The starting design is a 76-residue helical minibinder for SirA, the sporulation inhibitor of replication from Bacillales. All structures and outcomes here are computed, and none comes from a binding measurement.

Target: MRTYTLYLIEDEFAFHYFGRERMFYQLFKEYECSIGNLRTILEMQINYITKPIPKLRLQQLIHQKLNKNKDFHIEEGVYYIKKGSSGSWARLEVNDRFLKLDSKGSYDAETEFFEVLRKCESSFLAVDLDHHKYGWLKPIKERKSV

Starting design: SLEEKLDKLFYRSFYLEFAMGKLAKLLEKVAEGDGDAEEEAEAFYAVVEYSYEQFQEAMAEVLEEIEDEEDEDEDE

Predicted structure:
Amino acid sequence: MRTYTLYLIEDEFAFHYFGRERMFYQLFKEYECSIGNLRTILEMQINYITKPIPKLRLQQLIHQKLNKNKDFHIEEGVYYIKKGSSGSWARLEVNDRFLKLDSKGSYDAETEFFEVLRKCESSFLAVDLDHHKYGWLKPIKERKSV
Amino acid sequence: SLEEKLDKLFYRSFYLEFAMGKLAKLLEKVAEGDGDAEEEAEAFYAVVEYSYEQFQEAMAEVLEEIEDEEDEDEDE
């Protein structure tokens, strides 16, 4: 089972720190393990470098792209793609400042969600804390040297 | 290991750069008379201070590791 948290990184920071994405990962990892005053400090730092999820725009795009997909359905406000043929599934939960994507089996179900998400915004960073993985859903242009 | 301590130093450097950049923008707004920015700058100073302390700690750990490795090599 795979669990992704997706953050929408401010474009300025996504371009400025291209190739150094591990620093975003380490910040989010430290936040998940933090409590008390430290957690408040890290939350302010995360809020500075991220954007709120455009929930209405994202929900509209999900419906537009997936509404006629027989494997797609909505249960209690959460989006699902369940592939009967492969037995794989993906579950997408939309929160105010991050997305939660759970998946099992082959990668086809989660890839359908990723395809929709990368059409929505250019700077989603997907983070898998359990497997120590992170990456952009859409390629970011390299910062030009001056 | 030295490699692990260098990685930590790099990440703490970037956290500090982020925090300093935000504070600098807030202080520009304060100079323009924005009272909301003044309150936000005071709250965000804690983030800058924490980030700087973590950077200093990471730097000290790297320097200690370098010195310890040099001493160990000389004992052979």

The binder's first helix makes most of the contacts. Its Y11, F14, Y15 and F18 cover a largely hydrophobic patch that includes target Y17, M23, F24 and L27. Around this patch, binder D7, R12 and K25 form salt bridges with target R22, E30 and E12, respectively. The second helix rests V47 and Y50 against target L38, I41 and M44. Each round changes the binder and is compared with the reference, the best design up to that point.

## Round 1

D7->K/Y11->F replaces a salt bridge partner of target R22 and a tyrosine that hydrogen-bonds to R22 and lies against R22, M23 and Q26. The pair scores below the reference, and the binder cannot be placed with confidence. Lysine may repel the arginine, and phenylalanine has no hydroxyl to offer it, but the two effects cannot be separated.

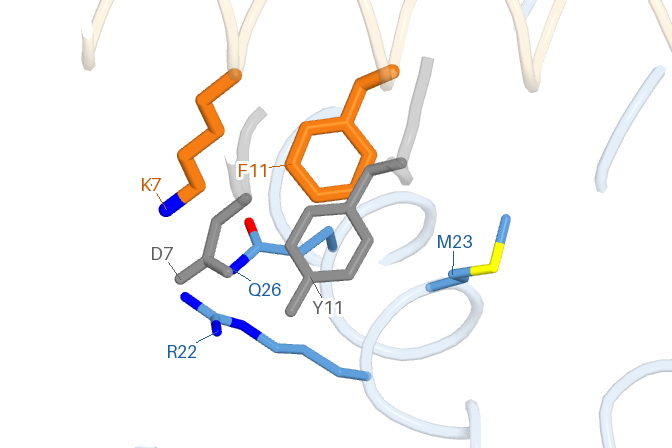
D7->K/Y11->F near target R22, M23 and Q26, with old side chains in gray, new ones in orange and target residues in blue. Throughout, dashed lines are the polar contacts of just the one model drawn; the description keeps to bonds found in a majority of the models.

## Round 2

In F14->Y/Y50->F, the old F14 touches target Y17, R20 and M23, while Y50 lies on target L38 and I41 and hydrogen-bonds to E30. Predicted affinity is about the same, so the reference stays. Binder Y14 gains a hydrogen bond to target R20, and F50 keeps the hydrophobic contacts while losing the bond to E30. Both rings remain, which may matter more than either hydroxyl.

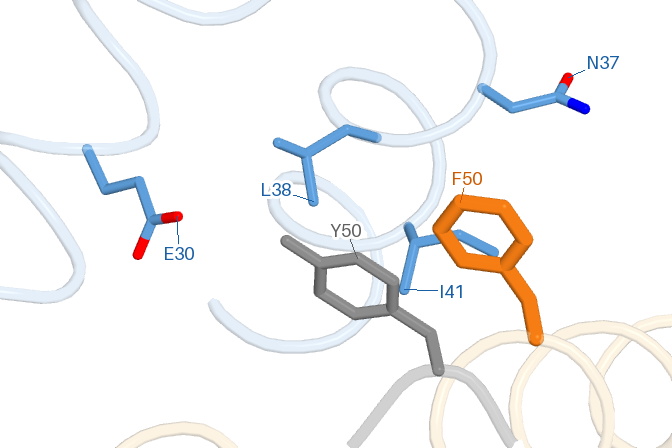
Y50->F with target E30, N37, L38 and I41.

## Round 3

K22->V alters a residue that leans on target Y48 and hydrogen-bonds to it through the binder backbone. This is predicted to impair binding, and no reliable pose emerges. A short, branched valine may cover the ring less well than lysine's long chain, and it is also less favorable in a helix.

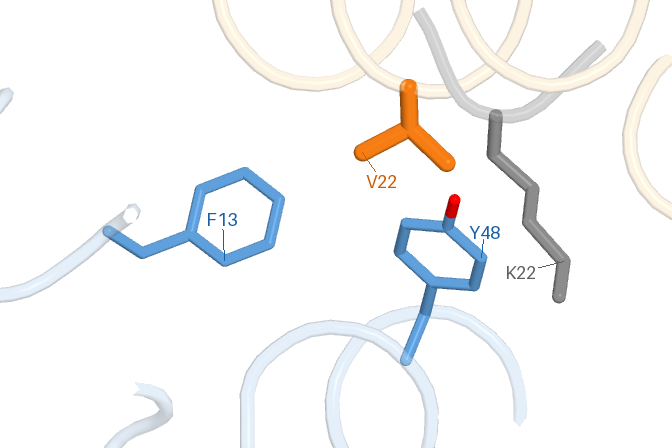
K22->V beside target F13 and Y48.

## Round 4

D7->A removes the carboxylate paired with target R22. The variant is inferior by the score, and its placement is uncertain. The starting design seems to depend on that charge pair to hold this end of the helix.

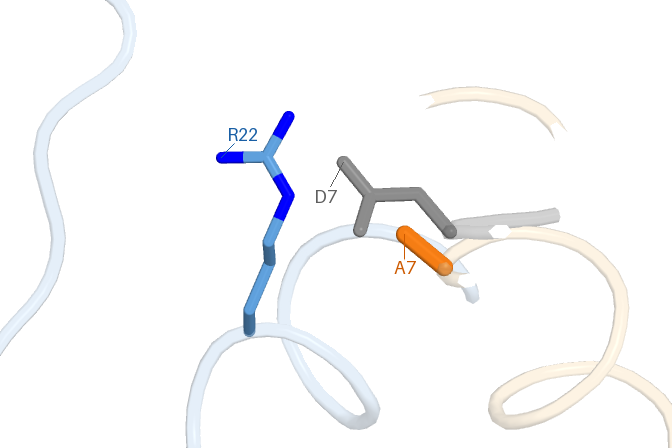
D7->A opposite target R22.

## Round 5

F14->W/V47->I enlarges two residues, the first touching target Y17, R20 and M23 and the second I41 and M44. Predicted affinity is lower, with no dependable binding geometry. Crowding at either site is possible, though no contacts are available to show it.

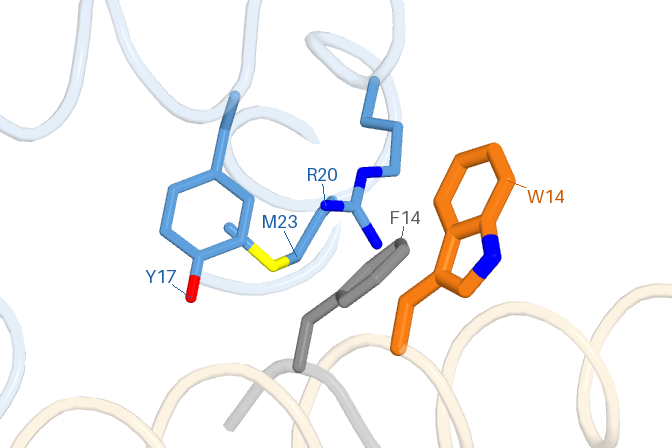
F14->W with target Y17, R20 and M23.

## Round 6

Y15->Q replaces a ring lying on target Q26 and L27, with hydrogen bonds to the L27 backbone and, through its own backbone, to Q45. It scores far above the reference and is carried forward.

The glutamine side chain hydrogen-bonds to both target E30 and Q45, and the backbone bond persists. Binder Y11 leaves target R22 to contact L27 and hydrogen-bond to E30. A slimmer amide probably suits these polar partners while making room for Y11.

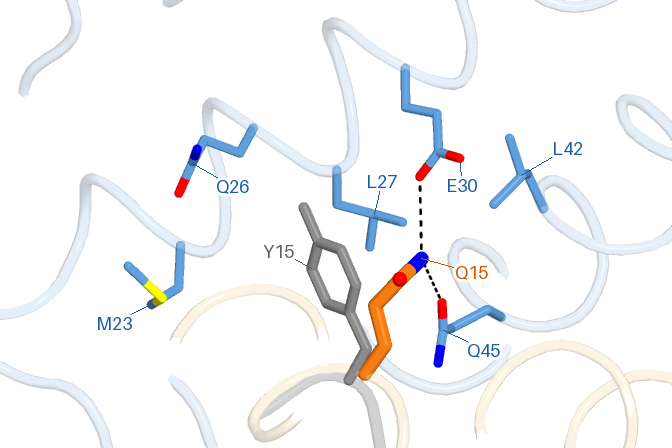
Y15->Q among target M23, Q26, L27, E30, L42 and Q45.

## Round 7

F10->E/F18->I changes one ring that only grazes target M23 and another that sits among target F13, Y17, F24, Y48 and I49. Together they are predicted to improve binding greatly, and both enter the reference.

Binder E10 forms salt bridges with target R20 and R22 and lies against M23, while I18 contacts F13, Y17, Q45 and I49. An acid between two arginines is a plausible source of the gain, but the smaller residue at 18 may also let the helix seat better.

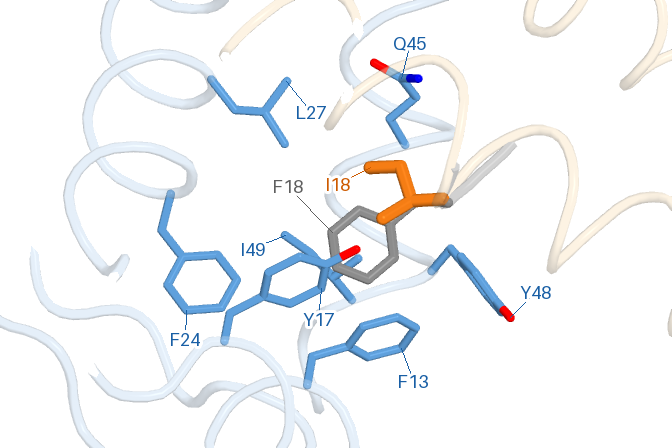
F18->I with target F13, Y17, F24, L27, Q45, Y48 and I49.

## Round 8

A43->T concerns a residue at the fringe of target M44. The score is essentially level, and the change is dropped. Threonine makes equally little contact, suggesting that this position contributes little.

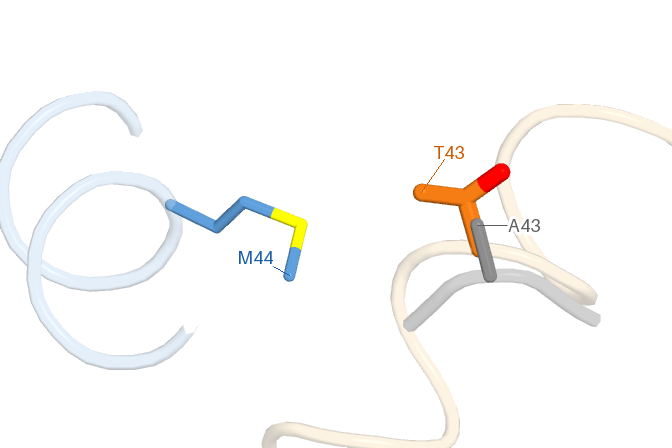
A43->T next to target M44.

## Round 9

Q15->Y/G21->S exchanges the glutamine bonded to target E30 and Q45, along with a glycine that scarcely reaches target Y48. The result is far inferior by the score.

Binder S21 gains a hydrogen bond to target Y48, and Y15 bonds to E30, but Y11 loses its contacts with L27 and E30. Given round 6, the likelier cause is the returning tyrosine displacing Y11.

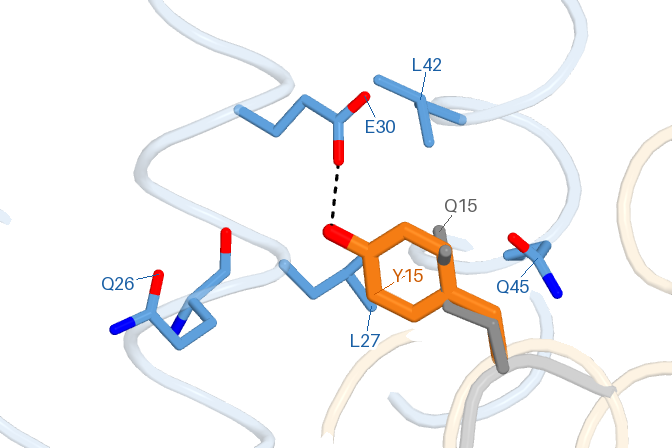
Q15->Y with target Q26, L27, E30, L42 and Q45.

## Round 10

D7->Y/G21->N changes the aspartate paired with target R22 and the glycine near target Y48. Predicted binding holds steady, and neither change is kept.

Binder Y7 rests against the arginine, and N21 hydrogen-bonds to target Y48. Losing the salt bridge is tolerated here, unlike in round 4, perhaps because binder E10 now supplies one.

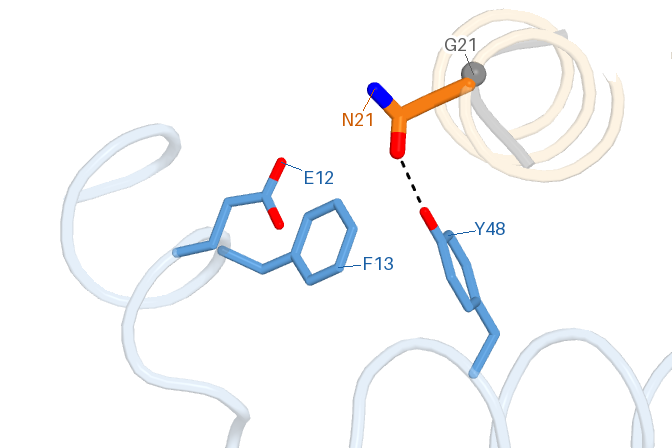
G21->N near target E12, F13 and Y48.

## Round 11

F44->W/S51->R works on the second helix, where F44 touches target M44 and S51 hydrogen-bonds to target Q45. Predicted affinity is higher, making this the new reference.

Binder W44 spans target M44, Q45 and Y48, and R51 keeps the bond to Q45. Binder I18 and K25 also gain contact with target Y48, although Q15 loses its side-chain bond to Q45 and Y50 its bond to E30. Fuller coverage of Y48 could explain the gain, but neither change is tested alone.

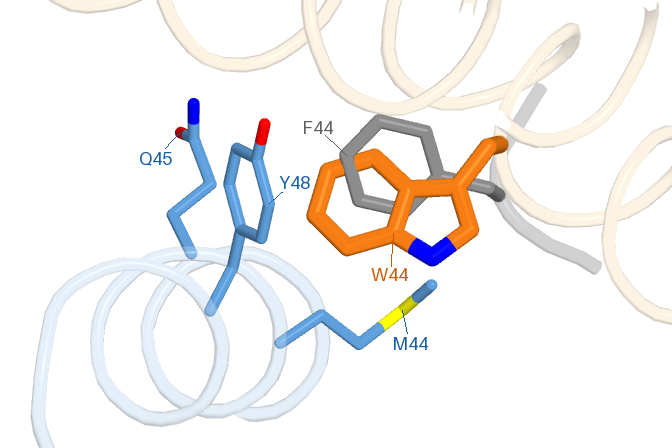
F44->W against target M44, Q45 and Y48.

## Round 12

F14->N/K22->R replaces the ring now covering target Y17, M23, F24 and L27, and the lysine on target Y48. This design scores far below the reference.

Binder R22 still lies on target Y48, but N14 reaches only Y17, and binder E10 loses both salt bridges. A small polar residue probably leaves the hydrophobic patch unfilled and unsettles the neighboring turn.

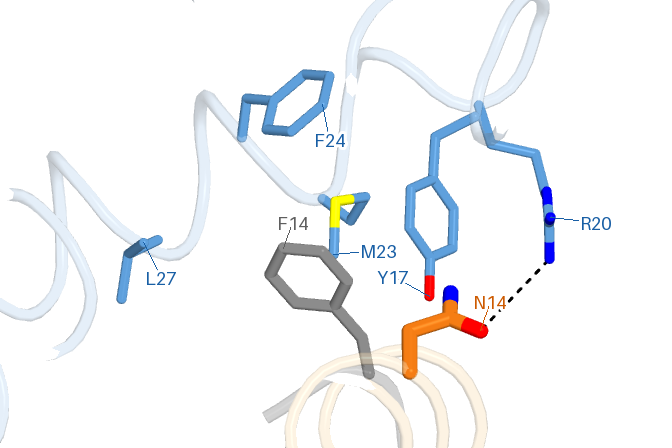
F14->N with target Y17, R20, M23, F24 and L27.

## Round 13

E10->F/R12->N removes the charges paired with target R20 and R22 on one side and target E30 on the other. The pair is predicted to impair binding. Binder F10 just brushes target M23, and N12 finds no lasting partner. The lost salt bridges are the likely cost, though their shares are unknown.

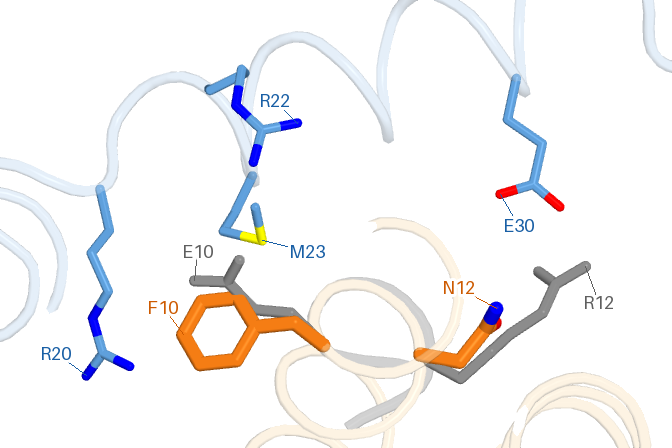
E10->F/R12->N with target R20, R22, M23 and E30.

## Round 14

F14->M/E17->H changes the ring on target Y17, M23, F24 and L27, and the glutamate hydrogen-bonded to Y17. Predicted affinity is much lower.

Binder M14 touches target Y17, R20 and M23 but misses F24 and L27, while H17 makes no stable contact. As in round 12, binder E10 loses its salt bridges. Hydrophobicity alone may not replace the ring's shape, although the lost hydrogen bond could contribute too.

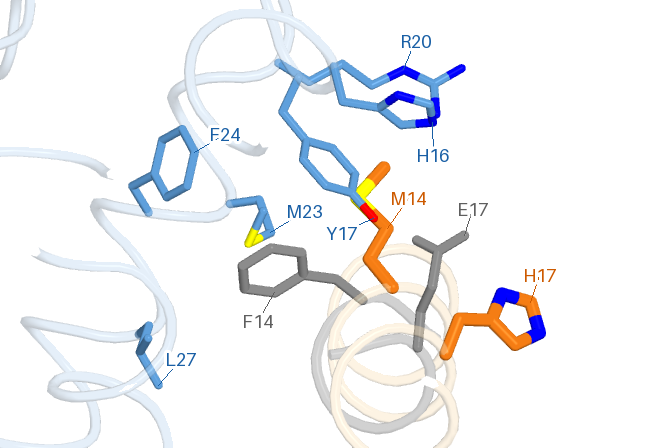
F14->M/E17->H with target H16, Y17, R20, M23, F24 and L27.

## Round 15

R12->E/Y50->I alters the arginine paired with target E30 and the tyrosine on target L38 and I41. By the score, it is inferior to the reference. The new binder glutamate sits close to the like-charged E30, and I50 reaches only I41. Repulsion and reduced packing are both plausible causes.

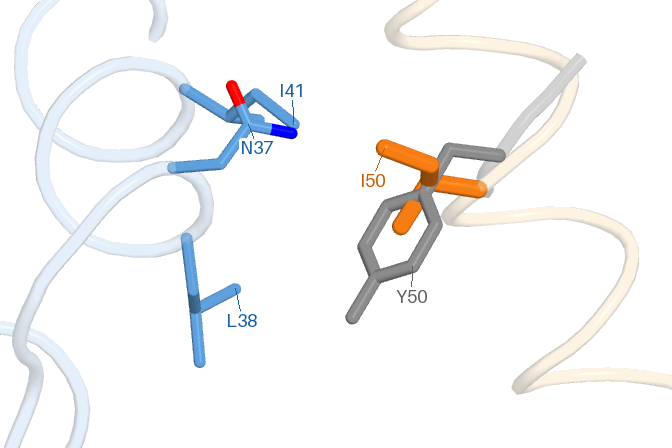
Y50->I beside target N37, L38 and I41.

## Round 16

D7->N neutralizes a residue that by now hardly meets target R22. It scores on a par with the reference and is not adopted. Asparagine is just as remote, consistent with binder E10 having taken over the charge pairing.

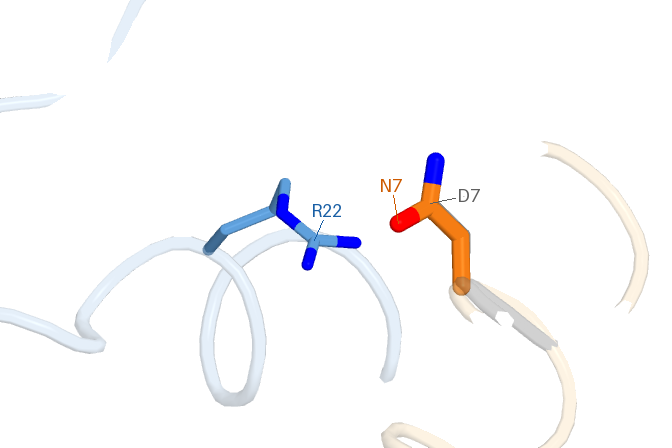
D7->N near target R22.

## The final design

The best design is the one from round 11, carrying F10->E/Y15->Q/F18->I/F44->W/S51->R. It scores far above the start, and its interface is predicted with confidence.

Final design: SLEEKLDKLEYRSFQLEIAMGKLAKLLEKVAEGDGDAEEEAEAWYAVVEYRYEQFQEAMAEVLEEIEDEEDEDEDE

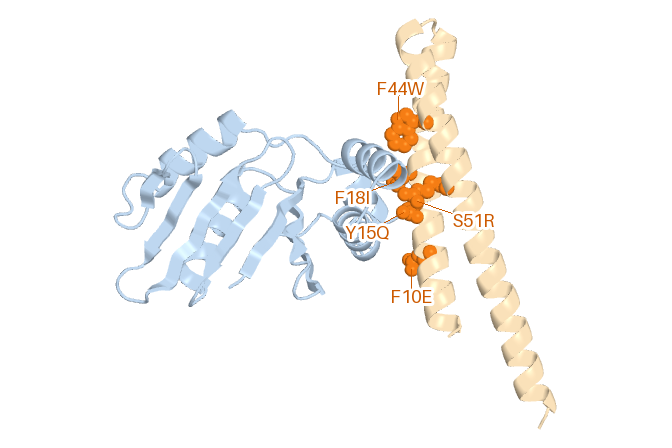
The final complex, with the target in pale blue, the binder in pale orange and side chains that differ from the start as orange spheres.

## What SirA wants from a binder

The predictions favor an aromatic ring at binder position 14, over target Y17, M23, F24 and L27. Phenylalanine serves there and tyrosine appears tolerated, while designs with asparagine, methionine or tryptophan score lower, each alongside a second change. The clearest single preference is glutamine over tyrosine at 15, which lets binder Y11 reach target L27 and E30.

At the edges, the favored designs complement the target's charges, with an acid at binder 10 for target R20 and R22, arginine at 12 for target E30, and lysine at 25 for target E12. They surround target Y48 with binder I18, K22 and W44, keep a ring at 50 over target L38 and I41, and offer target Q45 a hydrogen bond from 51.

Binder positions 21 and 43 look permissive, as does 7 once E10 is present. The predictions argue against valine at 22, against losing the ring at 14, and against removing or reversing the charges that face the target's arginines and E30.